The target was a killer toxin Kp4 domain-containing protein from Hypocreales, possibly just one domain of it.

Target sequence: MHFSSLTLFITSAAALGINCRGSFFCSLNDASMQVVHDQIGIIVAEGGGGRRFNTGQQIACSHGQQGSICAFYQSGASGTAKDAYDQIQGLLNHKCRQCGSIPTQPGNDVSKGQLTVNYVSKPCCEGDCHC

Starting minibinder: NSGVSDPQEMVPMKDVLEIMIRKSKAFLKRSAEKGVGTPSLVAQFKSLLKRTKALLKEVRAADENSDVGALMMKAKPLVLEFNRLMKMAN

The two are predicted to dock like this:
């Protein structure tokens, strides 16, 4: 009677929904999500609300001393500047101050596509800016 | 935020330290050429530069056995000091 029970923990990974996660350097940076939101707001106010952005393409940035936080789509997501503006408002309503991610698809699961605000060392432009 | 021990944080940690070194050197060059900054501010940038270079060496030498969280916790006070000194320099 030989019985070796290797318990395979197949936990169903809980979907990661709307969150304020990001690089550790987000919290040490003077940059803010409100500034990123404001910069996208300038794109919209100037008539560019319909401009489309693909996964990995930076949209707008808030400057910090050692890099920036910037908005961009991830996980195959895309959207317009207006979509990103509304999605970042969702992050601000969630109480994210600097960095975070919000799902672009129903079901509160960022792995299915997300709008992200996070630290970048090579921002698209200098200062508080829109790309 | 990612956790402080997340191995993916090694890339931004390296980039942050490299930027701090570059900007600290740029200030010290302006100070030497144009007399910008007080003697105290210059001394603080020189001390920070030395400690930041030492930590960057540790970060570059890290392997799979290295404690990423410990490196990150060493980086934190240097980043906060750099931010303070940069505000004084501007």
């Amino acid at each position: 009677m030989h019985f070796s029970s290797l318990t395979l923990f197949i936990t169903s990974a809980a979907a990661l929904g709307i969150n304020c996660r990001g690089s550790f350097f987000c919290s040490l940076n003077d940059a803010s999500m409100q500034v990123v939101h404001d910069q996208i707001g300038i794109i919209v106010a100037e008539g560019g609300g319909g401009r489309r952005f693909n996964t990995g393409q930076q949209i707008a940035c808030s400057h910090g001393q050692q890099g920036s936080i910037c908005a961009f789509y991830q996980s195959g997501a895309s959207g317009t500047a207006k979509d990103a503006y509304d999605q970042i408002q969702g992050l601000l309503n969630h109480k994210c101050r600097q960095c975070g991610s919000i799902p672009t698809q129903p079901g509160n699961d960022v792995s299915k596509g997300q709008l992200t605000v996070n630290y970048v060392s090579k921002p698209c432009c200098e200062g508080d800016c829109h790309c | 935020n990612s956790g402080v021990s997340d191995p993916q944080e090694m890339v931004p940690m390296k980039d942050v330290l490299e930027i701090m070194i570059r900007k600290s050197k740029a200030f010290l060059k302006r100070s030497a050429e144009k007399g910008v900054g007080t003697p105290s501010l210059v001394a603080q940038f020189k001390s920070l530069l030395k400690r930041t270079k030492a930590l960057l060496k540790e970060v570059r030498a890290a392997d799979e056995n290295s404690d990423v969280g410990a490196l990150m916790m060493k980086a934190k006070p240097l980043v906060l000091e750099f931010n303070r000194l940069m505000k004084m320099a501007n």

All structures and binding outcomes here are predictions drawn from modeled interfaces, not measurements.

## Mutant 1

V79→Y/F82→L changed binder helix 3, where V79 packed on target F25 and L28, and F82 on target Q65. The predicted effect on binding was strongly unfavorable. No reliable pose emerged; tyrosine may have been too large for the valine's place.

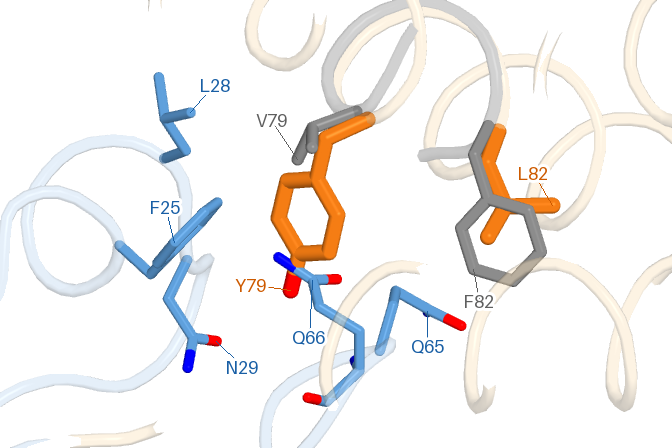
V79→Y/F82→L overlaid on the parent's pose near target F25, L28 and Q65, with old side chains gray, new ones orange and target residues blue. Throughout, dashed lines are the polar contacts of just the one model drawn; only those that persist from model to model count as bonds in the text.

## Mutant 2

In N1→V/E9→F/I19→R/F82→I, loop residue N1 had grazed target R21 through F24. On helix 1, E9 hydrogen-bonded to target S23 and the F24 backbone, and I19 touched target Q66; F82 met target Q65. Predicted affinity fell sharply. The complex could not be modeled confidently, perhaps because phenylalanine cannot make E9's bonds.

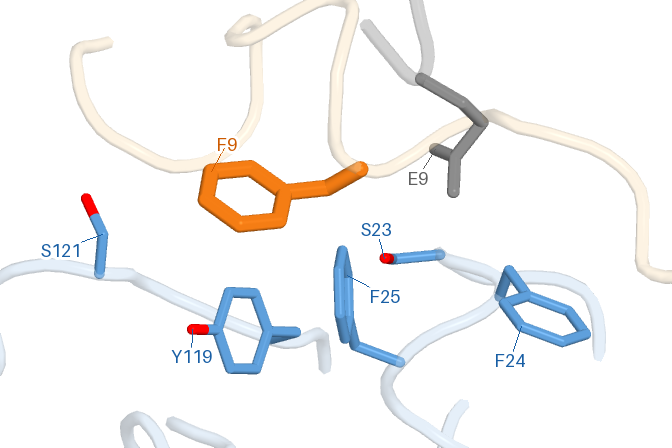
E9→F beside target S23, F24 and F25.

## Mutant 3

N1→D/P12→E/G69→K/M73→Q replaced the lightly engaged N1, helix 1's P12, which lay on target F25 and Y119, and two helix 3 residues without steady contacts. The mutant was predicted to be affinity-reducing. D1 reached target L16, and E12 hydrogen-bonded to target S23 while E9 lost that bond. The neighboring carboxylates may have competed.

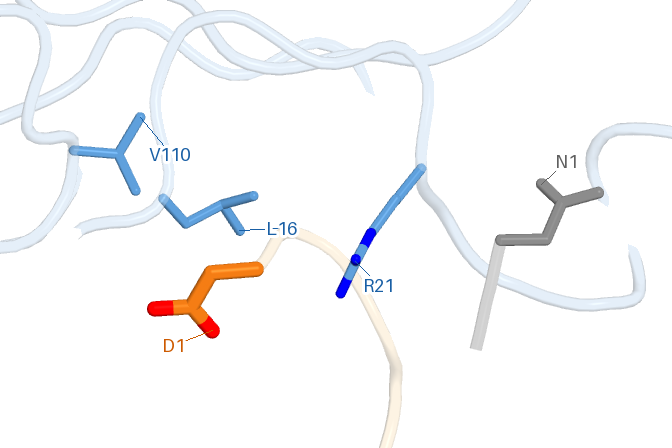
N1→D near target L16, R21 and V110, with the old binder overlaid on the new pose.

## Mutant 4

M72→Q/K76→L/N83→T/N90→Q mostly altered helix 3. M72 had covered target F24 and F25, and K76 target F24 and L28. N83 bonded to the target's L28 backbone and touched its Q65, which terminal N90 brushed. Modeled binding was severely impaired, with no credible pose. Threonine may have been too short for N83's bond.

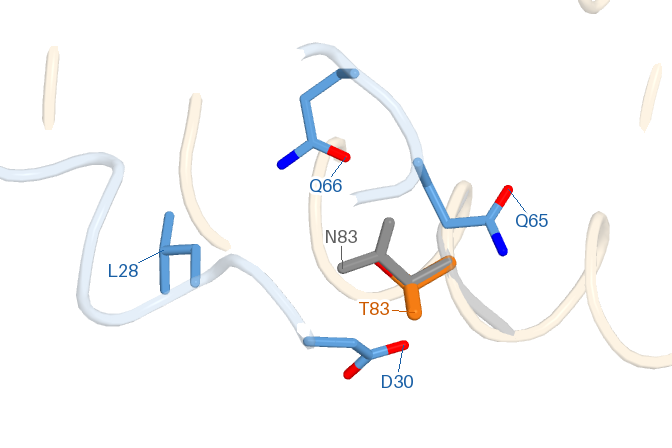
N83→T overlaid on the parent's pose near target L28, D30 and Q65.

## Mutant 5

M72→I/K76→S/F82→L/M86→R removed two side chains from target F24 and its neighbors and two from target Q65. The computed effect was very unfavorable, and the binder's placement was uncertain. Shorter residues at 72 and 76 plausibly uncovered the hydrophobic patch.

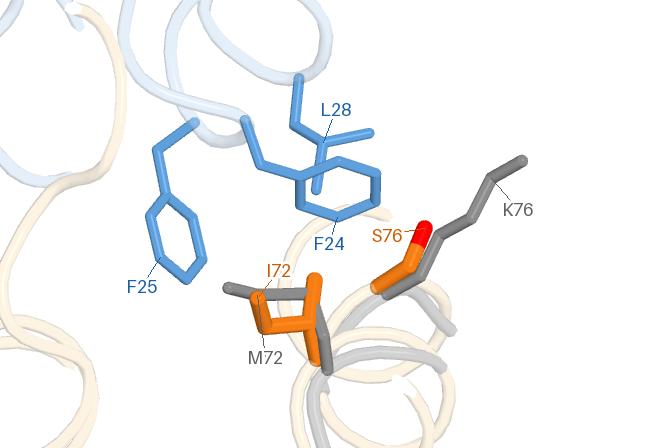
M72→I/K76→S overlaid on the parent's pose by target F24, F25 and L28.

## Mutant 6

In P12→E/K76→Y/L80→I/N83→Q, the proline had rested on target F25 and Y119, and the other three all contacted target L28. Affinity was predicted to drop steeply. No dependable pose resulted; since E12 had allowed one earlier, I suspected the helix 3 mutations.

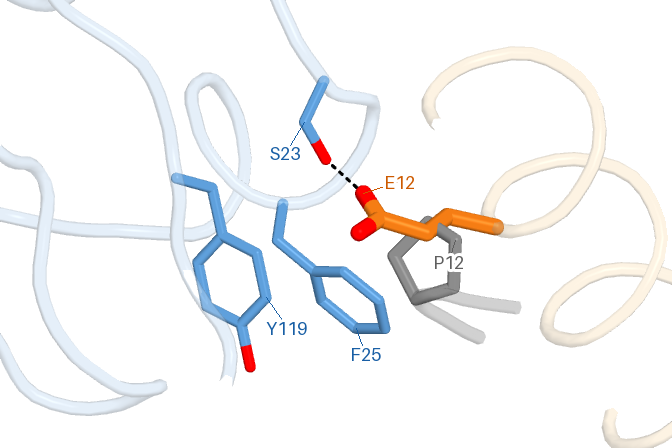
P12→E beside target S23, F25 and Y119.

## Mutant 7

V4→I/V79→L/L80→I/K87→F changed loop residue V4 on target F24, V79 on target F25 and L28, L80 on target L28, and K87's salt bridge to target D30. The prediction classed it as strongly affinity-reducing. Without a trustworthy pose, I could not separate losing the charge pair from reshaping the packing.

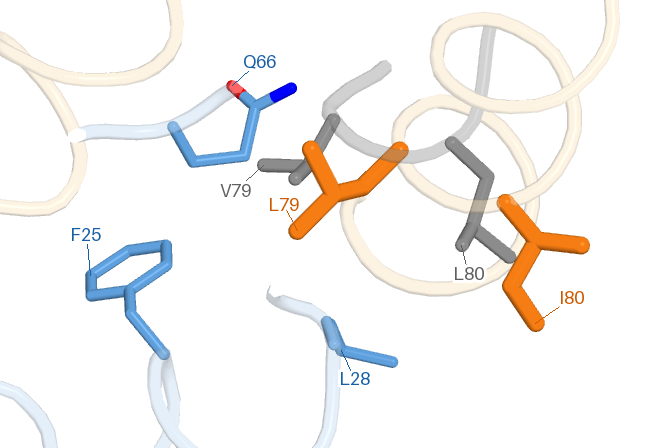
V79→L/L80→I near target F25, L28 and Q66.

## Mutant 8

P7→A/P12→I replaced both helix 1 prolines; P7 had no steady contact, while P12 met target F25 and Y119. Predicted binding improved, and this became the parent. I12 kept those partners and added target S23. E9 now also packed on target F24, and V4 moved to target G22 and S23. A larger nonpolar side chain probably fitted better, though removing prolines may also have steadied the helix.

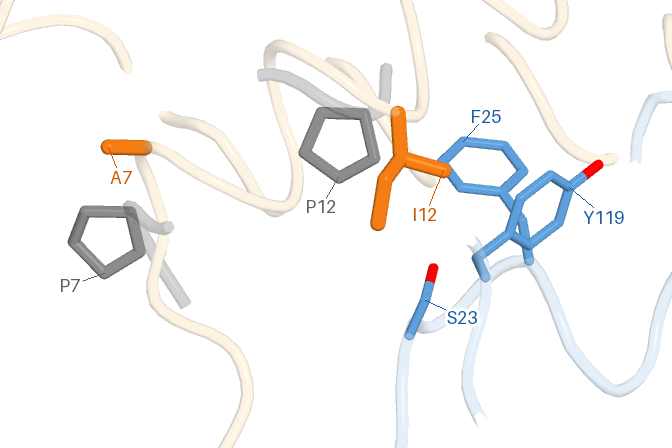
P7→A/P12→I with target S23, F25 and Y119.

## Mutant 9

In the new parent, the sites of I19→K/M73→I/L80→K/N83→W touched target Q66, F24 and, faintly, L28, while N83 hydrogen-bonded to target Q66 and the L28 backbone. The expected effect on binding was heavily unfavorable, with no convincing pose. Tryptophan probably could not reproduce asparagine's compact bridge.

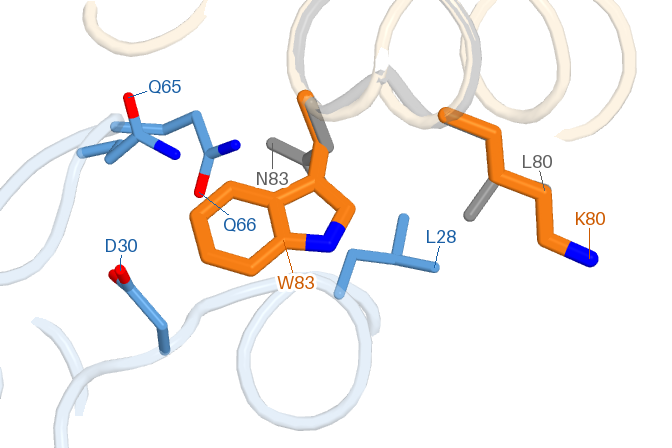
L80→K/N83→W overlaid on the parent's pose near target L28, D30 and Q66.

## Mutant 10

E9→Q/N83→K altered the residues bonded to target S23 and F24, and to target L28 and Q66. Computed affinity plunged, and no pose was well supported. Both replacements were polar, so charge or geometry presumably mattered at one or both sites.

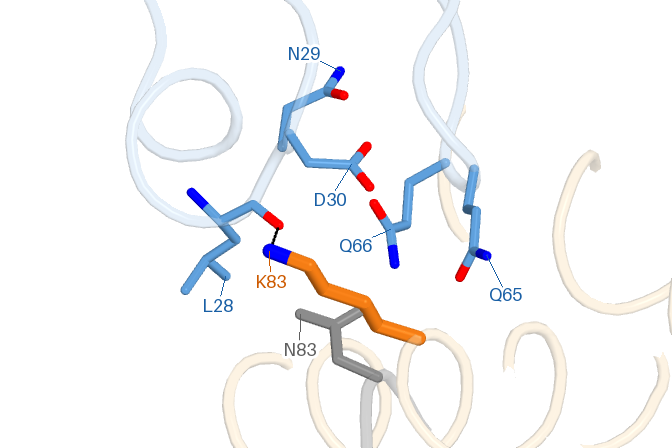
N83→K near target L28, D30 and Q66.

## Mutant 11

V4→I/K76→H changed the valine on target G22 and S23 and the lysine on target F24 and L28. The model rated it affinity-reducing. I4 exchanged target G22 for N118, and H76 kept the lysine's partners, so the contacts offered little explanation.

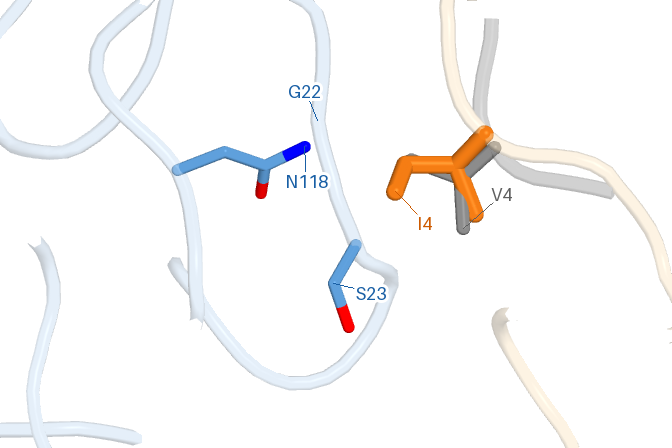
V4→I with target G22, S23 and N118.

## Mutant 12

M72→S/F82→I replaced the methionine over target F24 and F25 and the phenylalanine now against target Q66. Predicted binding was greatly impaired. S72 lost target F25, and I82 scarcely reached target Q66, which binder V79 also released. Both smaller side chains likely left gaps.

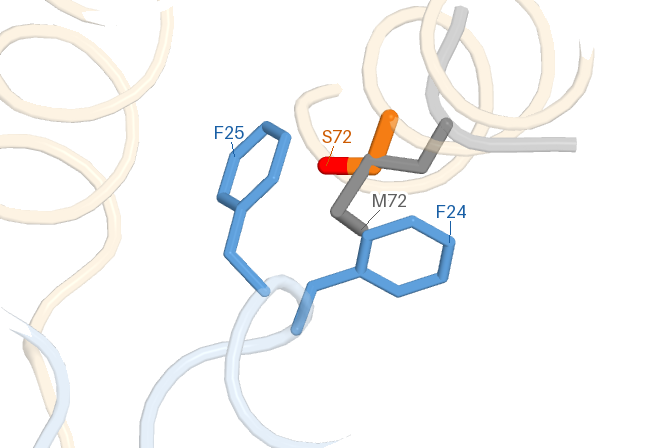
M72→S beside target F24 and F25.

## Mutant 13

E9→D/M72→F changed the glutamate bonded to target S23 and F24 and the methionine on target F24 and F25. The predicted effect was essentially nil, and the parent stayed. Both new residues kept those interactions, though binder V79 and F82 left target Q66. A carboxylate and a large hydrophobe apparently sufficed here.

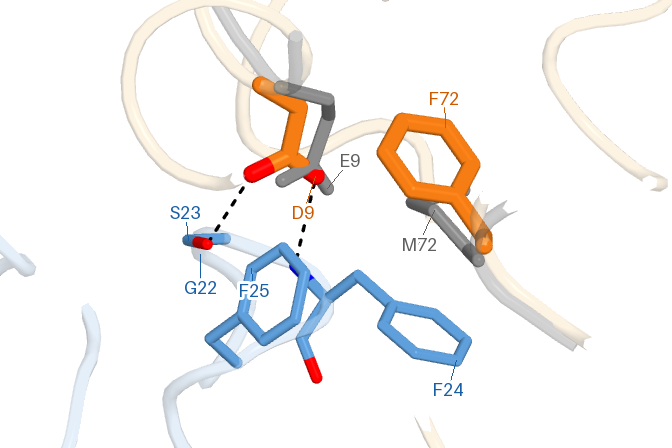
E9→D/M72→F with target S23, F24 and F25.

## Mutant 14

E9→L/I12→V removed the hydrogen bonds to target S23 and F24 and trimmed the side chain on target S23, F25 and Y119. Affinity was expected to fall a long way. The pose was unresolved, plausibly because leucine offered no polar group.

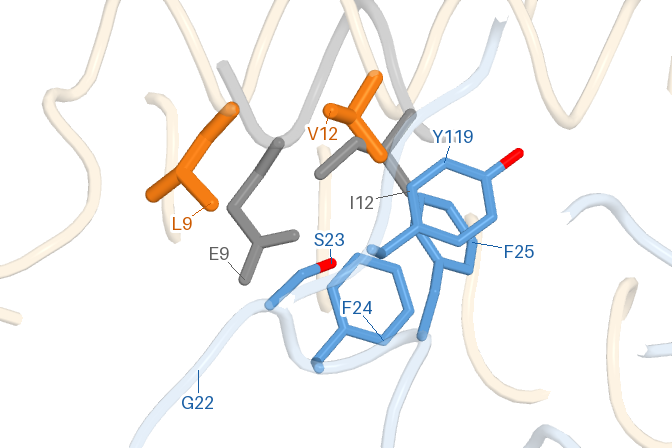
E9→L/I12→V near target S23, F24, F25 and Y119.

## Mutant 15

E9→W/I12→Q/M13→I/I19→Y reworked helix 1, where E9 bonded to target S23 and F24, I12 and M13 shared target F25, and I19 met target Q66. It was computed to be strongly affinity-reducing, without a reliable pose. Losing the carboxylate was one possible cause among several.

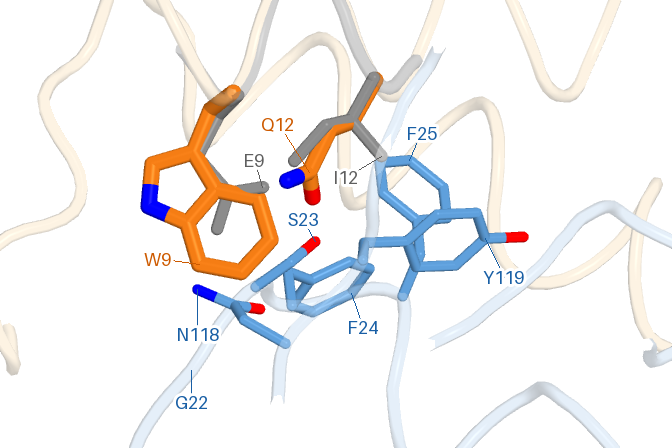
E9→W/I12→Q overlaid on the parent's pose near target S23, F24, F25 and Y119.

## Mutant 16

In V11→Y/D15→Q/V79→M/F82→W, helix 1's V11 had grazed target S121 and D15 had hydrogen-bonded to it. V79 touched target F25, L28 and Q66, and F82 target Q66. Modeled binding was badly impaired. Y11 packed on target S121, M79's backbone bonded to target Q66, and W82 added target Q65. However, Q15 lost the hydrogen bond and binder A75 left target F25, suggesting that the added bulk disturbed the fit.

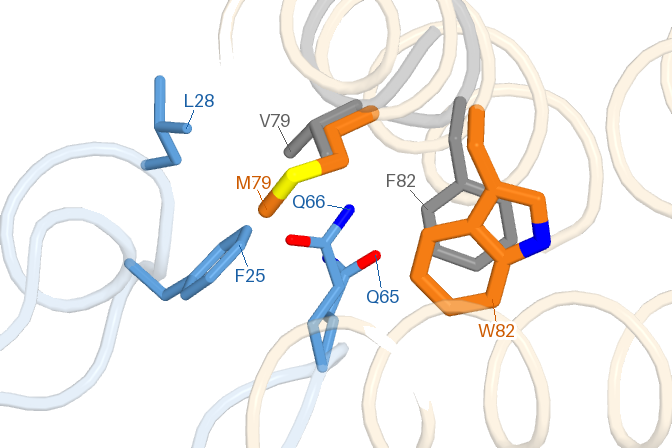
V79→M/F82→W with target F25, L28, Q65 and Q66.

## Mutant 17

E9→L/F82→Q changed the hydrogen-bonding partner of target S23 and F24 and the ring against target Q66. The predicted effect was markedly unfavorable. As with every uncharged residue tried at 9, no firm pose appeared, implicating that position without isolating it.

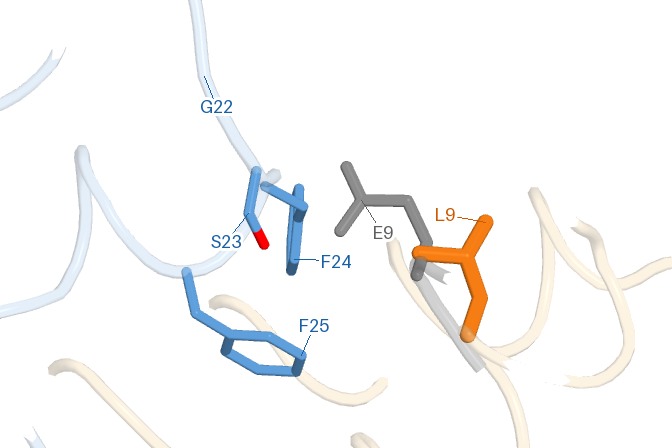
E9→L near target G22, S23 and F24.

## Mutant 18

In G3→E/I12→F/L80→Y/F82→H, loop residue G3 had only brushed target R21, as L80 had target L28. I12 packed on target S23, F25 and Y119, and F82 on target Q66. Predicted affinity rose, making this the parent. E3 formed a salt bridge with target R21, F12 traded target F25 for V120, and Y80 packed on target L28. H82 hydrogen-bonded to target Q66, which binder M20 now touched too. Matching charge to arginine, rings to nonpolar surface and a polar ring to glutamine could each have helped.

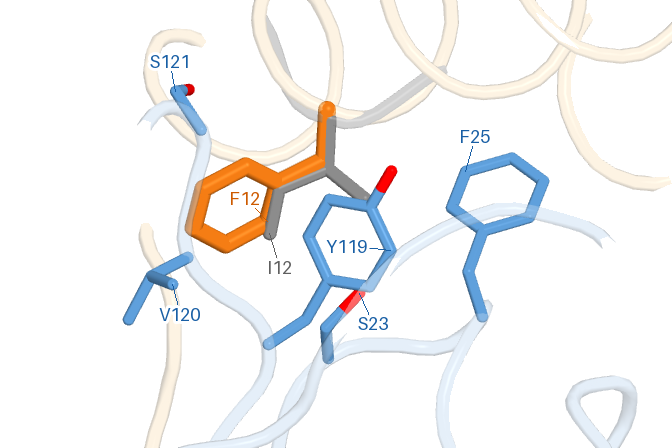
I12→F with target S23, F25, Y119 and V120.

## Mutant 19

E9→D/M20→F shortened the side chain bonded to target S23 and F24 and enlarged helix 1's methionine on target Q66. The prediction was strongly affinity-reducing, with no secure pose. Since D9 had been tolerated in mutant 13, F20 may have crowded the site, although the parent had also changed.

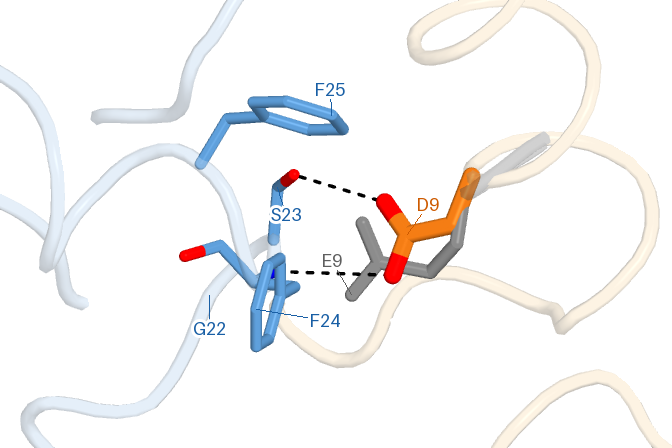
E9→D near target G22, S23 and F24.

## What the predictions favored

Mutant 18 was the best overall, with a confidently modeled interface and far better predicted binding than the start. It carried G3→E/P7→A/P12→F/L80→Y/F82→H.

Final sequence: NSEVSDAQEMVFMKDVLEIMIRKSKAFLKRSAEKGVGTPSLVAQFKSLLKRTKALLKEVRAADENSDVGALMMKAKPLVYEHNRLMKMAN

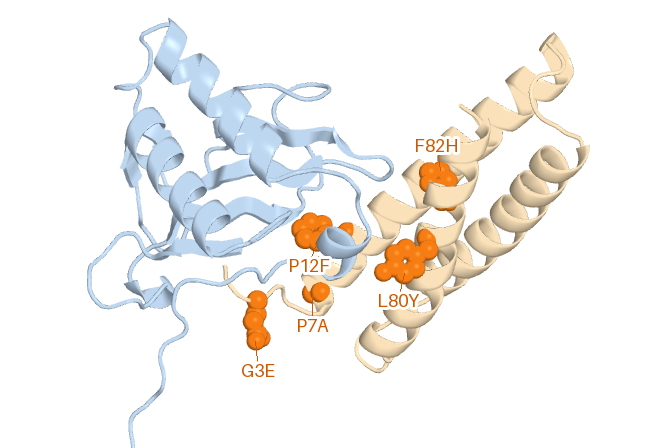
The final complex, with the target pale blue, the binder pale orange and side chains differing from the start as orange spheres.

The predictions favored nonpolar cover for target F24, F25, L28 and Y119. Binder M13, V16, V79 and the long side chain of K76 supplied it, along with a large hydrophobe at 72, isoleucine or phenylalanine at 12, and tyrosine at 80.

Around that patch, they favored well-placed polar groups on the binder: a carboxylate at 9 for target S23 and the F24 backbone, E3 for target R21, D15 for target S121, K23 for target Q65, H82 for target Q66, and N83 bridging target Q66 and the L28 backbone.

The changes to avoid were removing the charge at 9, replacing N83 or K76, shrinking 72, enlarging 79, and putting an aliphatic residue at 82. Every mutant combined several mutations, so these preferences remained inferences about individual positions.